Fitting an antibody to a helix and loop of a DUF2188 protein

This site asks a binder to cover greasy side chains without stranding the polar groups around them. The target, a DUF2188 domain-containing protein from an unclassified Luteibacter, presents a helix that carries aromatic and aliphatic residues and ends in an acidic patch. Beside it, a loop between two strands exposes backbone groups that need hydrogen-bond partners, whether from water or from protein.

The target sequence is: MTAVTIYVARPSTARGLWRMTTNGRAEQFHATEGEAMKAATWLARFLEDAGEEVVVKMEAADGHWEIMRS

The starting antibody Fv is: VH: QVQLVESGGGVAQPGRSLRLSCAASGFTISRDVTHWVRQAPGKGLEWVAGIRSNGNKTYYTDSVKGRFTISRDNSRSTLYLDINSLRAEDTAVYYCARLYFEDFDIHFDLWGLGTLVTVSS VL: DIQVTQSPSSLSAFVGDRVTITCRASQGSEHYLNWYQQKPGRAPKLLISSLSNLQRGVPSRFTASGSGTHFTLTISSLQPEDFATYYCQQLSYSQRYAFGGGTKVDIK

Computed backbone of the complex, before any changes:
């Protein structure tokens, strides 16, 4: 059973944007961590209600992936 | 080739029941999120019901809650819609549709040809 | 969330005309807006997903855009095969997979 994973990644440059991705390659960009997590939570809740199993992970400052929702 | 084929439509009186089937071929259905969408004659599309790929959770539009039951049999690659307590407003072509999800692209990518349910006295 | 609606409900146009179809839908779910084409007796066909992403095999005369609550599908030069009914769809919590009411494009 394949779960959908939503990743919230830190900016790759000092002035970059927060990045939200899923299992694919497309990215959605957000100005802040809060906006990115809000967008990820919206998508997770929608997909759960649509019948998908969803995990949300956020990149911590030290680079590890923290589970924010499962 | 990949396809969805609906069956089980027909004419029924109000208050009666029908079972619609949607057979999948050419792909593995056990991973798919599959929905029923209906269209009354001359009217627009209306989402009706969805079920998780493992069958453990179901979702319905308000107008059919308590009357319709969506289910699936992954070993037969088949989706079902049990339509109970039929009403005139349930008259429609019923499509089954596969929800596509990759990245932020969420849409119905594969549709059957539809099966007509006519509710008349 | 606001109810997904379309305008006009129908229109007549000549081959070669520029056609614009409008969908009103909720702000906050702008990225999750799709456009489908449906010909009589046929299942819908996806034209554009994710607000503006043109599907493979769909002619470049189809474009879509929008923001806030206002979204459009444009056909830059209508062709005989484009006479059909068009539906927008927005994904939302309150309406799930709601479709607009449709816009029928007929031969003038």
């Amino acid at each position: 059973m394949t779960a959908v994973t939503i990743y919230v990644a830190r900016p790759s440059t000092a002035r970059g944007l927060w990045r939200m991705t899923t299992n694919g390659r497309a990215e959605q960009f957000h100005a802040t961590e809060g906006e990115a997590m809000k967008a990820a939570t919206w998508l997770a809740r929608f997909l759960e209600d649509a019948g998908e199993e969803v995990v949300v992970k956020m990149e911590a400052a030290d680079g590890h992936w923290e589970i924010m929702r499962s | 080739q990949v396809q969805l084929v609906e069956s089980g439509g027909g004419v029924a009186q109000p208050g009666r029941s029908l079972r619609l089937s949607c057979a999948a071929s050419g792909f593995t259905i056990s991973r798919d999120v599959t929905h029923w969408v209906r269209q009354a004659p001359g009217k627009g599309l209306e989402w009706v019901a969805g079920i998780r790929s493992n069958g453990n959770k179901t979702y319905y539009t308000d107008s059919v809650k308590g009357r319709f039951t969506i289910s699936r049999d992954n070993s037969r690659s088949t989706l079902y819609l049990d339509i109970n307590s039929l009403r005139a407003e349930d008259t429609a072509v019923y499509y089954c549709a596969r929800l596509y999800f990759e990245d932020f692209d969420i849409h119905f990518d594969l549709w059957g040809l539809g099966t007509l349910v006519t509710v008349s006295s | 969330d606001i109810q997904v609606t379309q305008s006009p409900s129908s229109l007549s146009a000549f081959v070669g005309d520029r056609v614009t179809i409008t969908c009103r839908a909720s702000q906050g779910s702008e990225h999750y807006l799709n456009w489908y084409q449906q010909k009589p007796g046929r299942a819908p066909k996806l034209l554009i997903s994710s607000l503006s992403n043109l599907q493979r095999g769909v002619p470049s005369r189809f474009t879509a855009s929008g923001s806030g609550t206002h979204f459009t599908l444009t056909i830059s030069s209508l062709q005989p095969e484009d006479f059909a009914t068009y539906y927008c769809q927005q994904l939302s919590y309150s309406q799930r997979y709601a479709f607009g009411g449709g816009t029928k494009v007929d031969i003038k």

All structures and outcomes here come from a model and remain untested predictions. Binder residues carry H: for the heavy chain or L: for the light chain, and target residues have no prefix. Numbering runs sequentially along each chain, not by an antibody convention. Each mutant is made from, and compared with, the best design so far, called the incumbent.

The first mutant, H:D103E, scores about level with the starting design, which remains the incumbent. In CDR-H3, H:D103 hydrogen bonds to T22 and to the backbone of G24, R25 and A26. The longer glutamate keeps the bonds to G24 and R25 but loses the others. The loop seems to accept a carboxylate at either length.

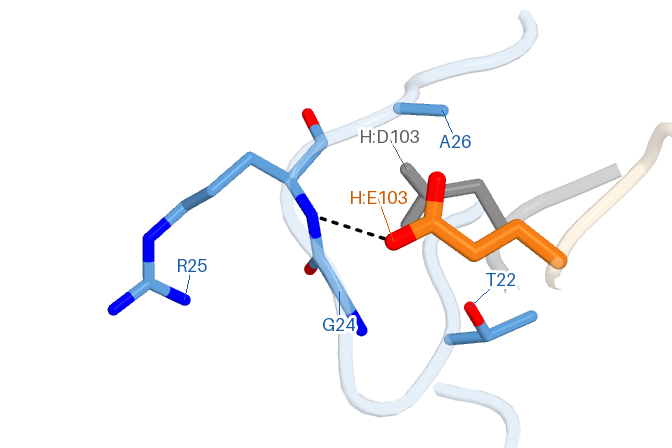
H:D103E beside T22, G24, R25 and A26, with the old side chain gray, the new one orange and the target's residues blue. The close-ups each come from a single predicted structure, whose polar contacts are dashed; the discussion ignores those that don't recur across predictions.

With H:F104L and L:Y93N together, computed binding goes up, and this mutant becomes the incumbent. The leucine keeps phenylalanine's contacts with M20, T22, A26 and E27, while giving up T21, Q28 and L43. In CDR-L3, a tyrosine resting on R45 becomes an asparagine that only grazes the helix. Elsewhere, H:I106 gains F46 and L:H31 gains Q28, though some hydrogen bonds disappear. Smaller side chains may let the surfaces settle together, but neither change can take the credit alone.

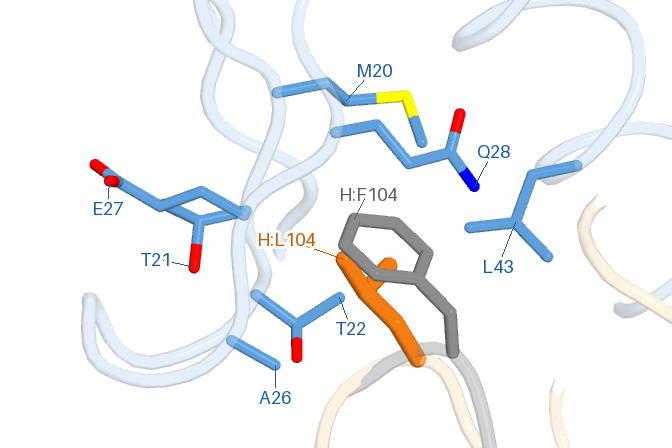
H:F104L among M20, T21, T22, A26, E27, Q28 and L43.

H:F101Y outperforms the incumbent in silico and is carried forward. This CDR-H3 phenylalanine lies against V4 and L47. Tyrosine lets go of V4, keeps L47, and both touches and hydrogen bonds to E52. It probably suits a boundary like this because its ring covers nonpolar surface while its hydroxyl satisfies a neighboring carboxylate.

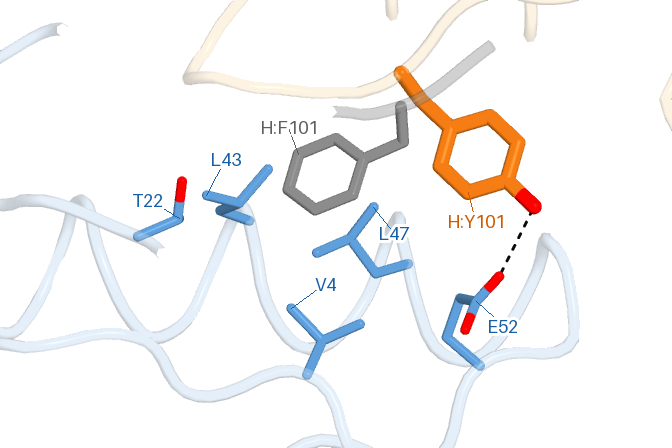
H:F101Y with V4, T22, L43, L47 and E52.

L:Y32F scores far below the incumbent. In CDR-L1, the ring still meets W42 and now reaches L43 too. Elsewhere, H:D103 loses its bond to the A26 backbone, and H:Y59 switches from the backbone of D49 to its side chain. These small differences do not explain so large a drop, although removing only the hydroxyl suggests that this group matters.

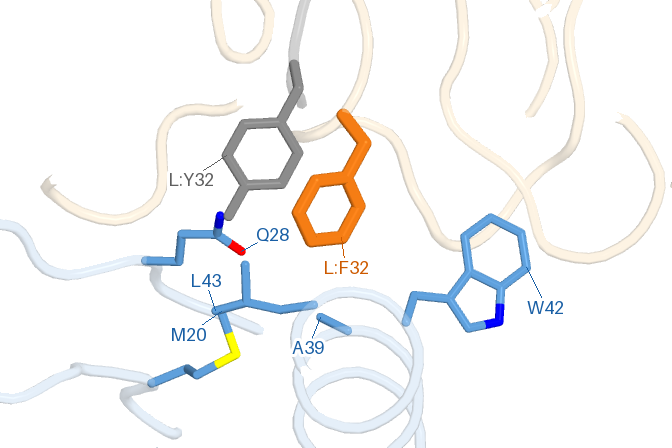
L:Y32F near M20, Q28, A39, W42 and L43.

H:R52F is favored by the calculation and becomes the new incumbent. The CDR-H2 arginine hydrogen bonds to the backbone of E48 and D49, whereas phenylalanine lies against F46, D49 and A50. Its neighbors take up the polar work: H:S53 bonds to the A50 backbone, and H:N54 to the backbone of E48 and D49. Arginine looks like a natural match for an acidic patch, but it forms no salt bridge here. Covering the helix with a ring appears to be worth more, even with a few contacts lost elsewhere.

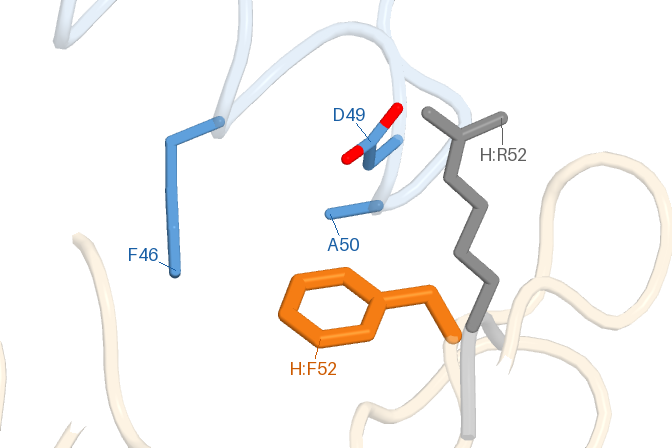
H:R52F with F46, D49 and A50, the old binder laid onto the new pose.

L:N93Y, which restores the original tyrosine, leaves computed binding essentially unchanged, so asparagine stays. In the incumbent, L:N93 hydrogen bonds to W42. Tyrosine rests on A39 and W42 and bonds to W42 through its own backbone, while H:N54 and H:Y59 each lose a hydrogen bond. The tie hints that H:F104L drove the earlier paired gain, though the surrounding interface has since changed.

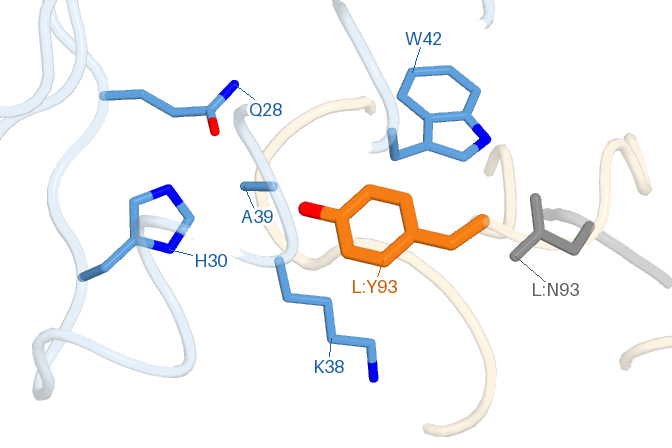
L:N93Y near Q28, H30, K38, A39 and W42.

Computed binding goes down sharply with H:L104S. Leucine now covers M20, T22, A26, E27 and Q28, a surface that serine hardly reaches. Distant contacts also go, including that of H:F52 with F46. Shrinking this residue evidently has a limit: the patch seems to need a substantial nonpolar side chain.

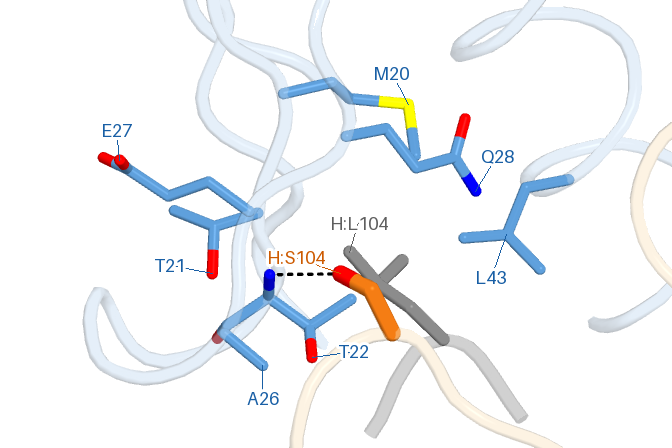
H:L104S among M20, T21, T22, A26, E27, Q28 and L43.

H:K57R is neither favored nor disfavored by the calculation, and lysine is retained. Both residues form a salt bridge from CDR-H2 to D49. Arginine gives up lysine's packing against that residue, while H:N54 picks up contact with E48. Either positive group appears to serve.

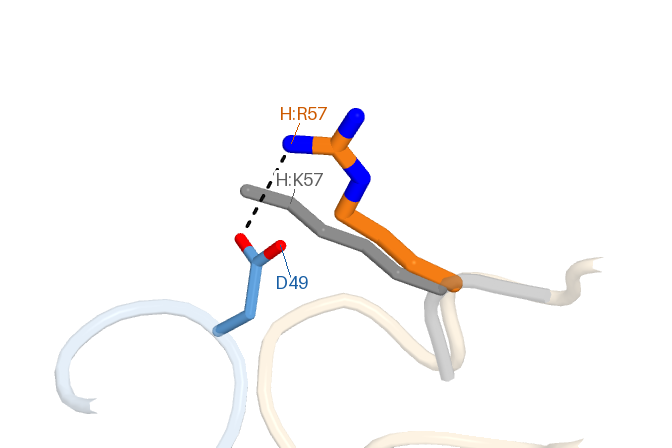
H:K57R beside D49.

The mutant combining H:F52S and L:S29L underperforms the incumbent in silico. Serine touches G51 in place of the ring's F46, D49 and A50, and the antibody adopts a different pose. Neither serine nor leucine at L:29 has a stable contact with the target. Losing the ring is the likelier cause, but the pair does not isolate it.

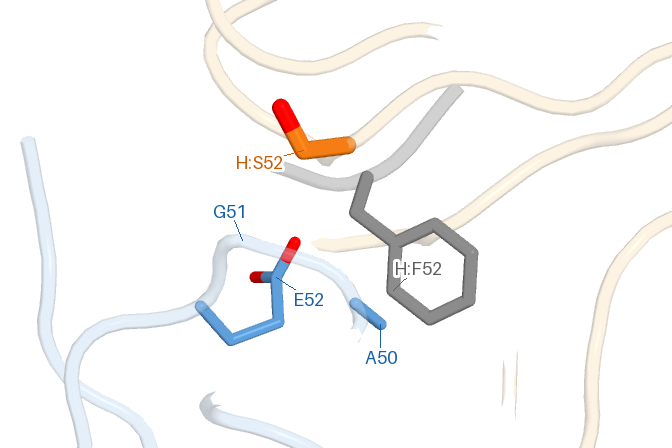
H:F52S with A50, G51 and E52, the old binder laid onto the new pose.

H:F52M with H:L99R is far inferior by the score. Both original residues lie against F46, but the model finds no reliable placement for the mutant, so its contacts cannot be read. Swapping a ring for a flexible chain while adding a charge next to F46 could disrupt this nonpolar cluster. Either change, or both, may be responsible.

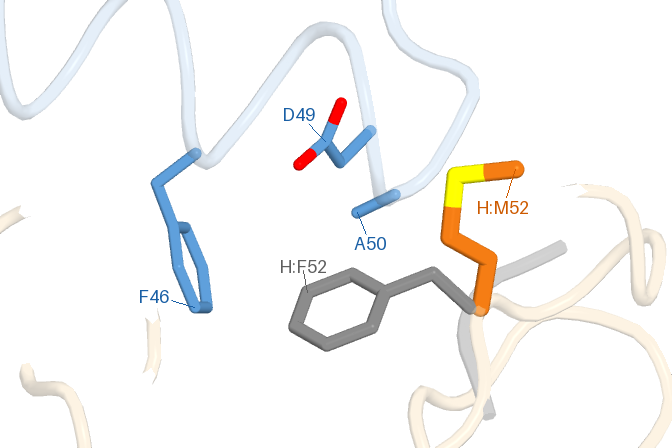
H:F52M with F46, D49 and A50, the mutant laid onto the incumbent's pose.

H:D103W scores below the incumbent. Aspartate hydrogen bonds to the backbone of R25 and A26, whereas tryptophan merely leans on G24. The light chain gains helix contacts, but H:F52 loses F46 and D49. Since glutamate is tolerated here, the loop probably needs a hydrogen-bond acceptor more than it needs bulk.

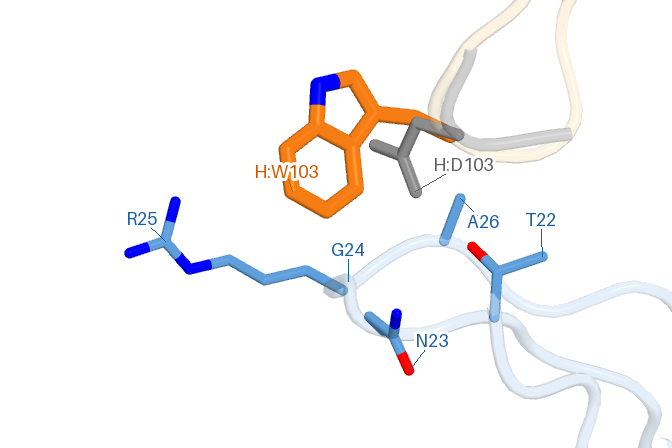
H:D103W beside T22, N23, G24, R25 and A26.

L:N93L is disfavored by the calculation. Leucine contacts W42, R45 and F46 but gives up the hydrogen bond to W42. Other light-chain contacts appear, while H:V33 and H:S53 lose their hold on A50 and H:F52 loses F46. Asparagine and tyrosine both keep a bond to W42, so that bond may help seat the antibody in a way that extra packing does not.

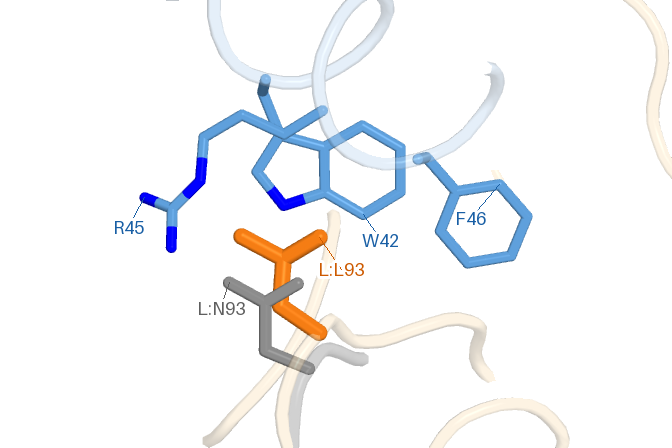
L:N93L with W42, R45 and F46, the old binder laid onto the new pose.

Pairing H:R31V with H:Y101L makes computed binding go down steeply. In CDR-H1, arginine only brushes M1 and A50, and valine makes no lasting contact. H:Y101 by now spans F46, L47, A50 and E52, whereas leucine scarcely reaches L47 and E52 and has no hydroxyl to offer. The lost tyrosine is the more plausible cause, though the two changes are not separated.

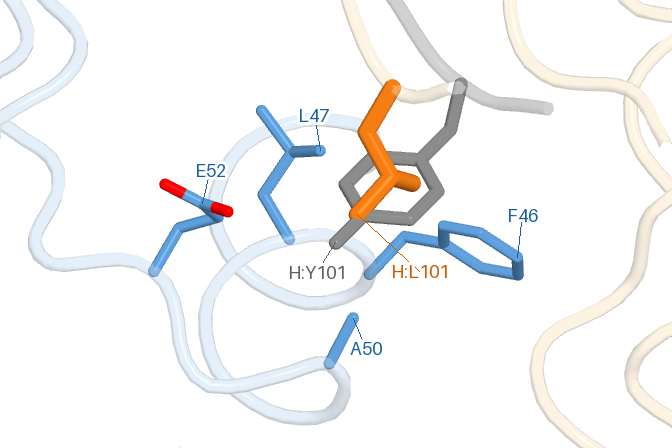
H:Y101L with F46, L47, A50 and E52.

H:N54W together with H:L104W underperforms by a wide margin in silico. Tryptophan at H:54 touches G51 and forfeits the bonds to the E48 and D49 backbone. At H:104 it keeps most of leucine's contacts, adds L43 and bonds to the A26 backbone, while H:D103 loses its own bond there. The large rings may disturb both polar anchors, but their individual costs are unknown.

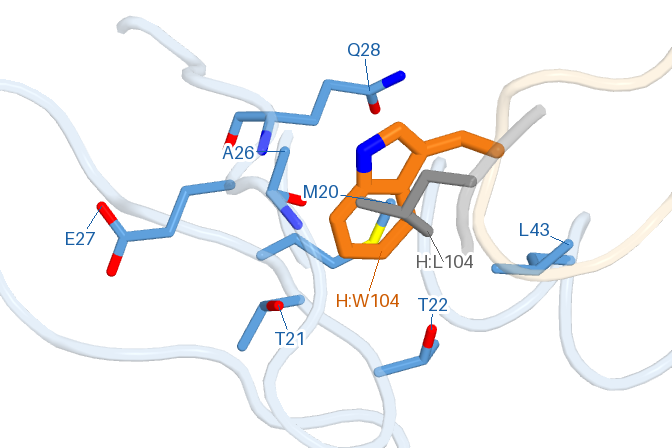
H:L104W among M20, T21, T22, A26, E27, Q28 and L43.

The combination of H:R31N and H:Y101R is strongly disfavored by the calculation. Asparagine at H:31 has no consistent partner. Arginine at H:101 forms a salt bridge with E52, but abandons F46, L47 and A50. The pose shifts, and H:F52 loses F46 and D49. With the caveat that H:31 also changes, a charge pair seems a poor substitute for the ring's packing.

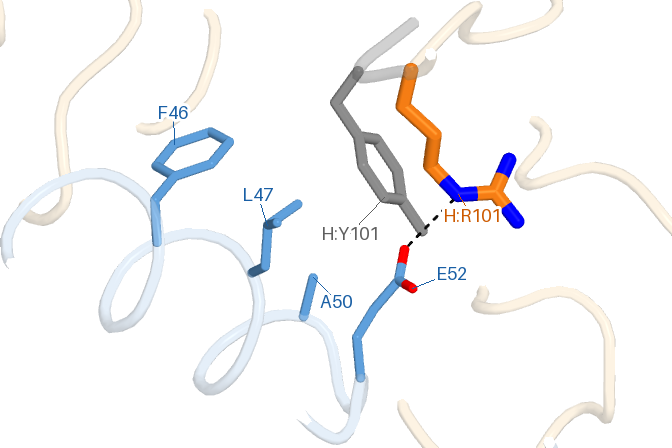
H:Y101R with F46, L47, A50 and E52.

H:Y101Q on its own scores far below the incumbent. Glutamine only skims F46 and A50 and makes no bond to E52. The pose shifts, and H:V33, H:F52 and H:S53 lose contacts with the helix. This single change shows that losing the tyrosine is enough for a large predicted penalty, probably because its ring helps brace the neighboring contacts.

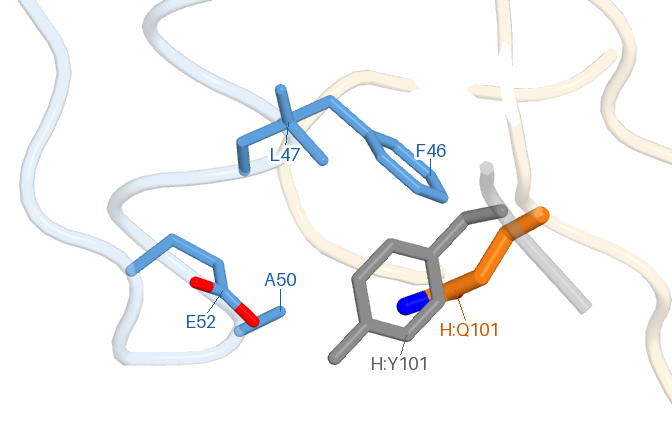
H:Y101Q with F46, L47, A50 and E52.

The best design overall carries H:R52F, H:F101Y, H:F104L and L:Y93N. It is far superior to the start by the score, and its modelled interface is confident.

Its sequence is: VH: QVQLVESGGGVAQPGRSLRLSCAASGFTISRDVTHWVRQAPGKGLEWVAGIFSNGNKTYYTDSVKGRFTISRDNSRSTLYLDINSLRAEDTAVYYCARLYYEDLDIHFDLWGLGTLVTVSS VL: DIQVTQSPSSLSAFVGDRVTITCRASQGSEHYLNWYQQKPGRAPKLLISSLSNLQRGVPSRFTASGSGTHFTLTISSLQPEDFATYYCQQLSNSQRYAFGGGTKVDIK

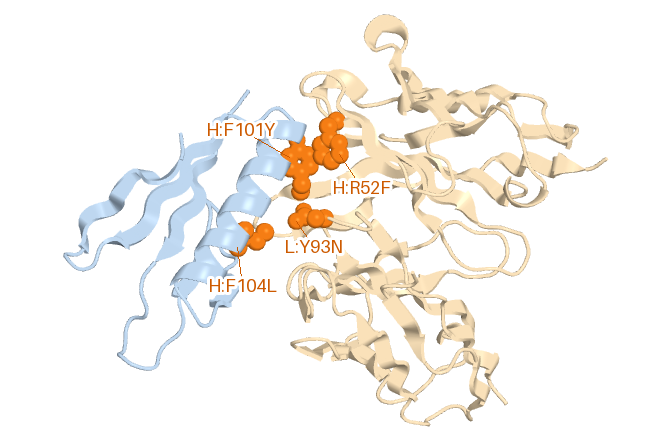
The final complex, with the target pale blue, the binder pale orange and the side chains that differ from the start as orange spheres.

The predictions favor a binder that covers the helix with rings and meets the surrounding polar groups with well-placed partners. At the center, they favor phenylalanine at H:52 against F46 and A50, and tyrosine at H:101, spanning F46 and L47 and bonding to E52. H:L99 and H:I106 complete the nonpolar cover of F46. At the helix end, H:S53 and H:N54 supply hydrogen bonds to the backbone, and either lysine or arginine at H:57 pairs with D49.

Toward the loop, the predictions favor a carboxylate at H:103 and a medium-sized nonpolar residue, leucine, at H:104. Beside W42, they favor asparagine or tyrosine at L:93 and tyrosine at L:32, which hydrogen bonds to Q28 in the final model. They disfavor giving up the rings at H:52 or H:101, shrinking H:104 to serine, removing the L:32 hydroxyl, and trading the hydrogen bonds at H:103 or L:93 for hydrophobic bulk.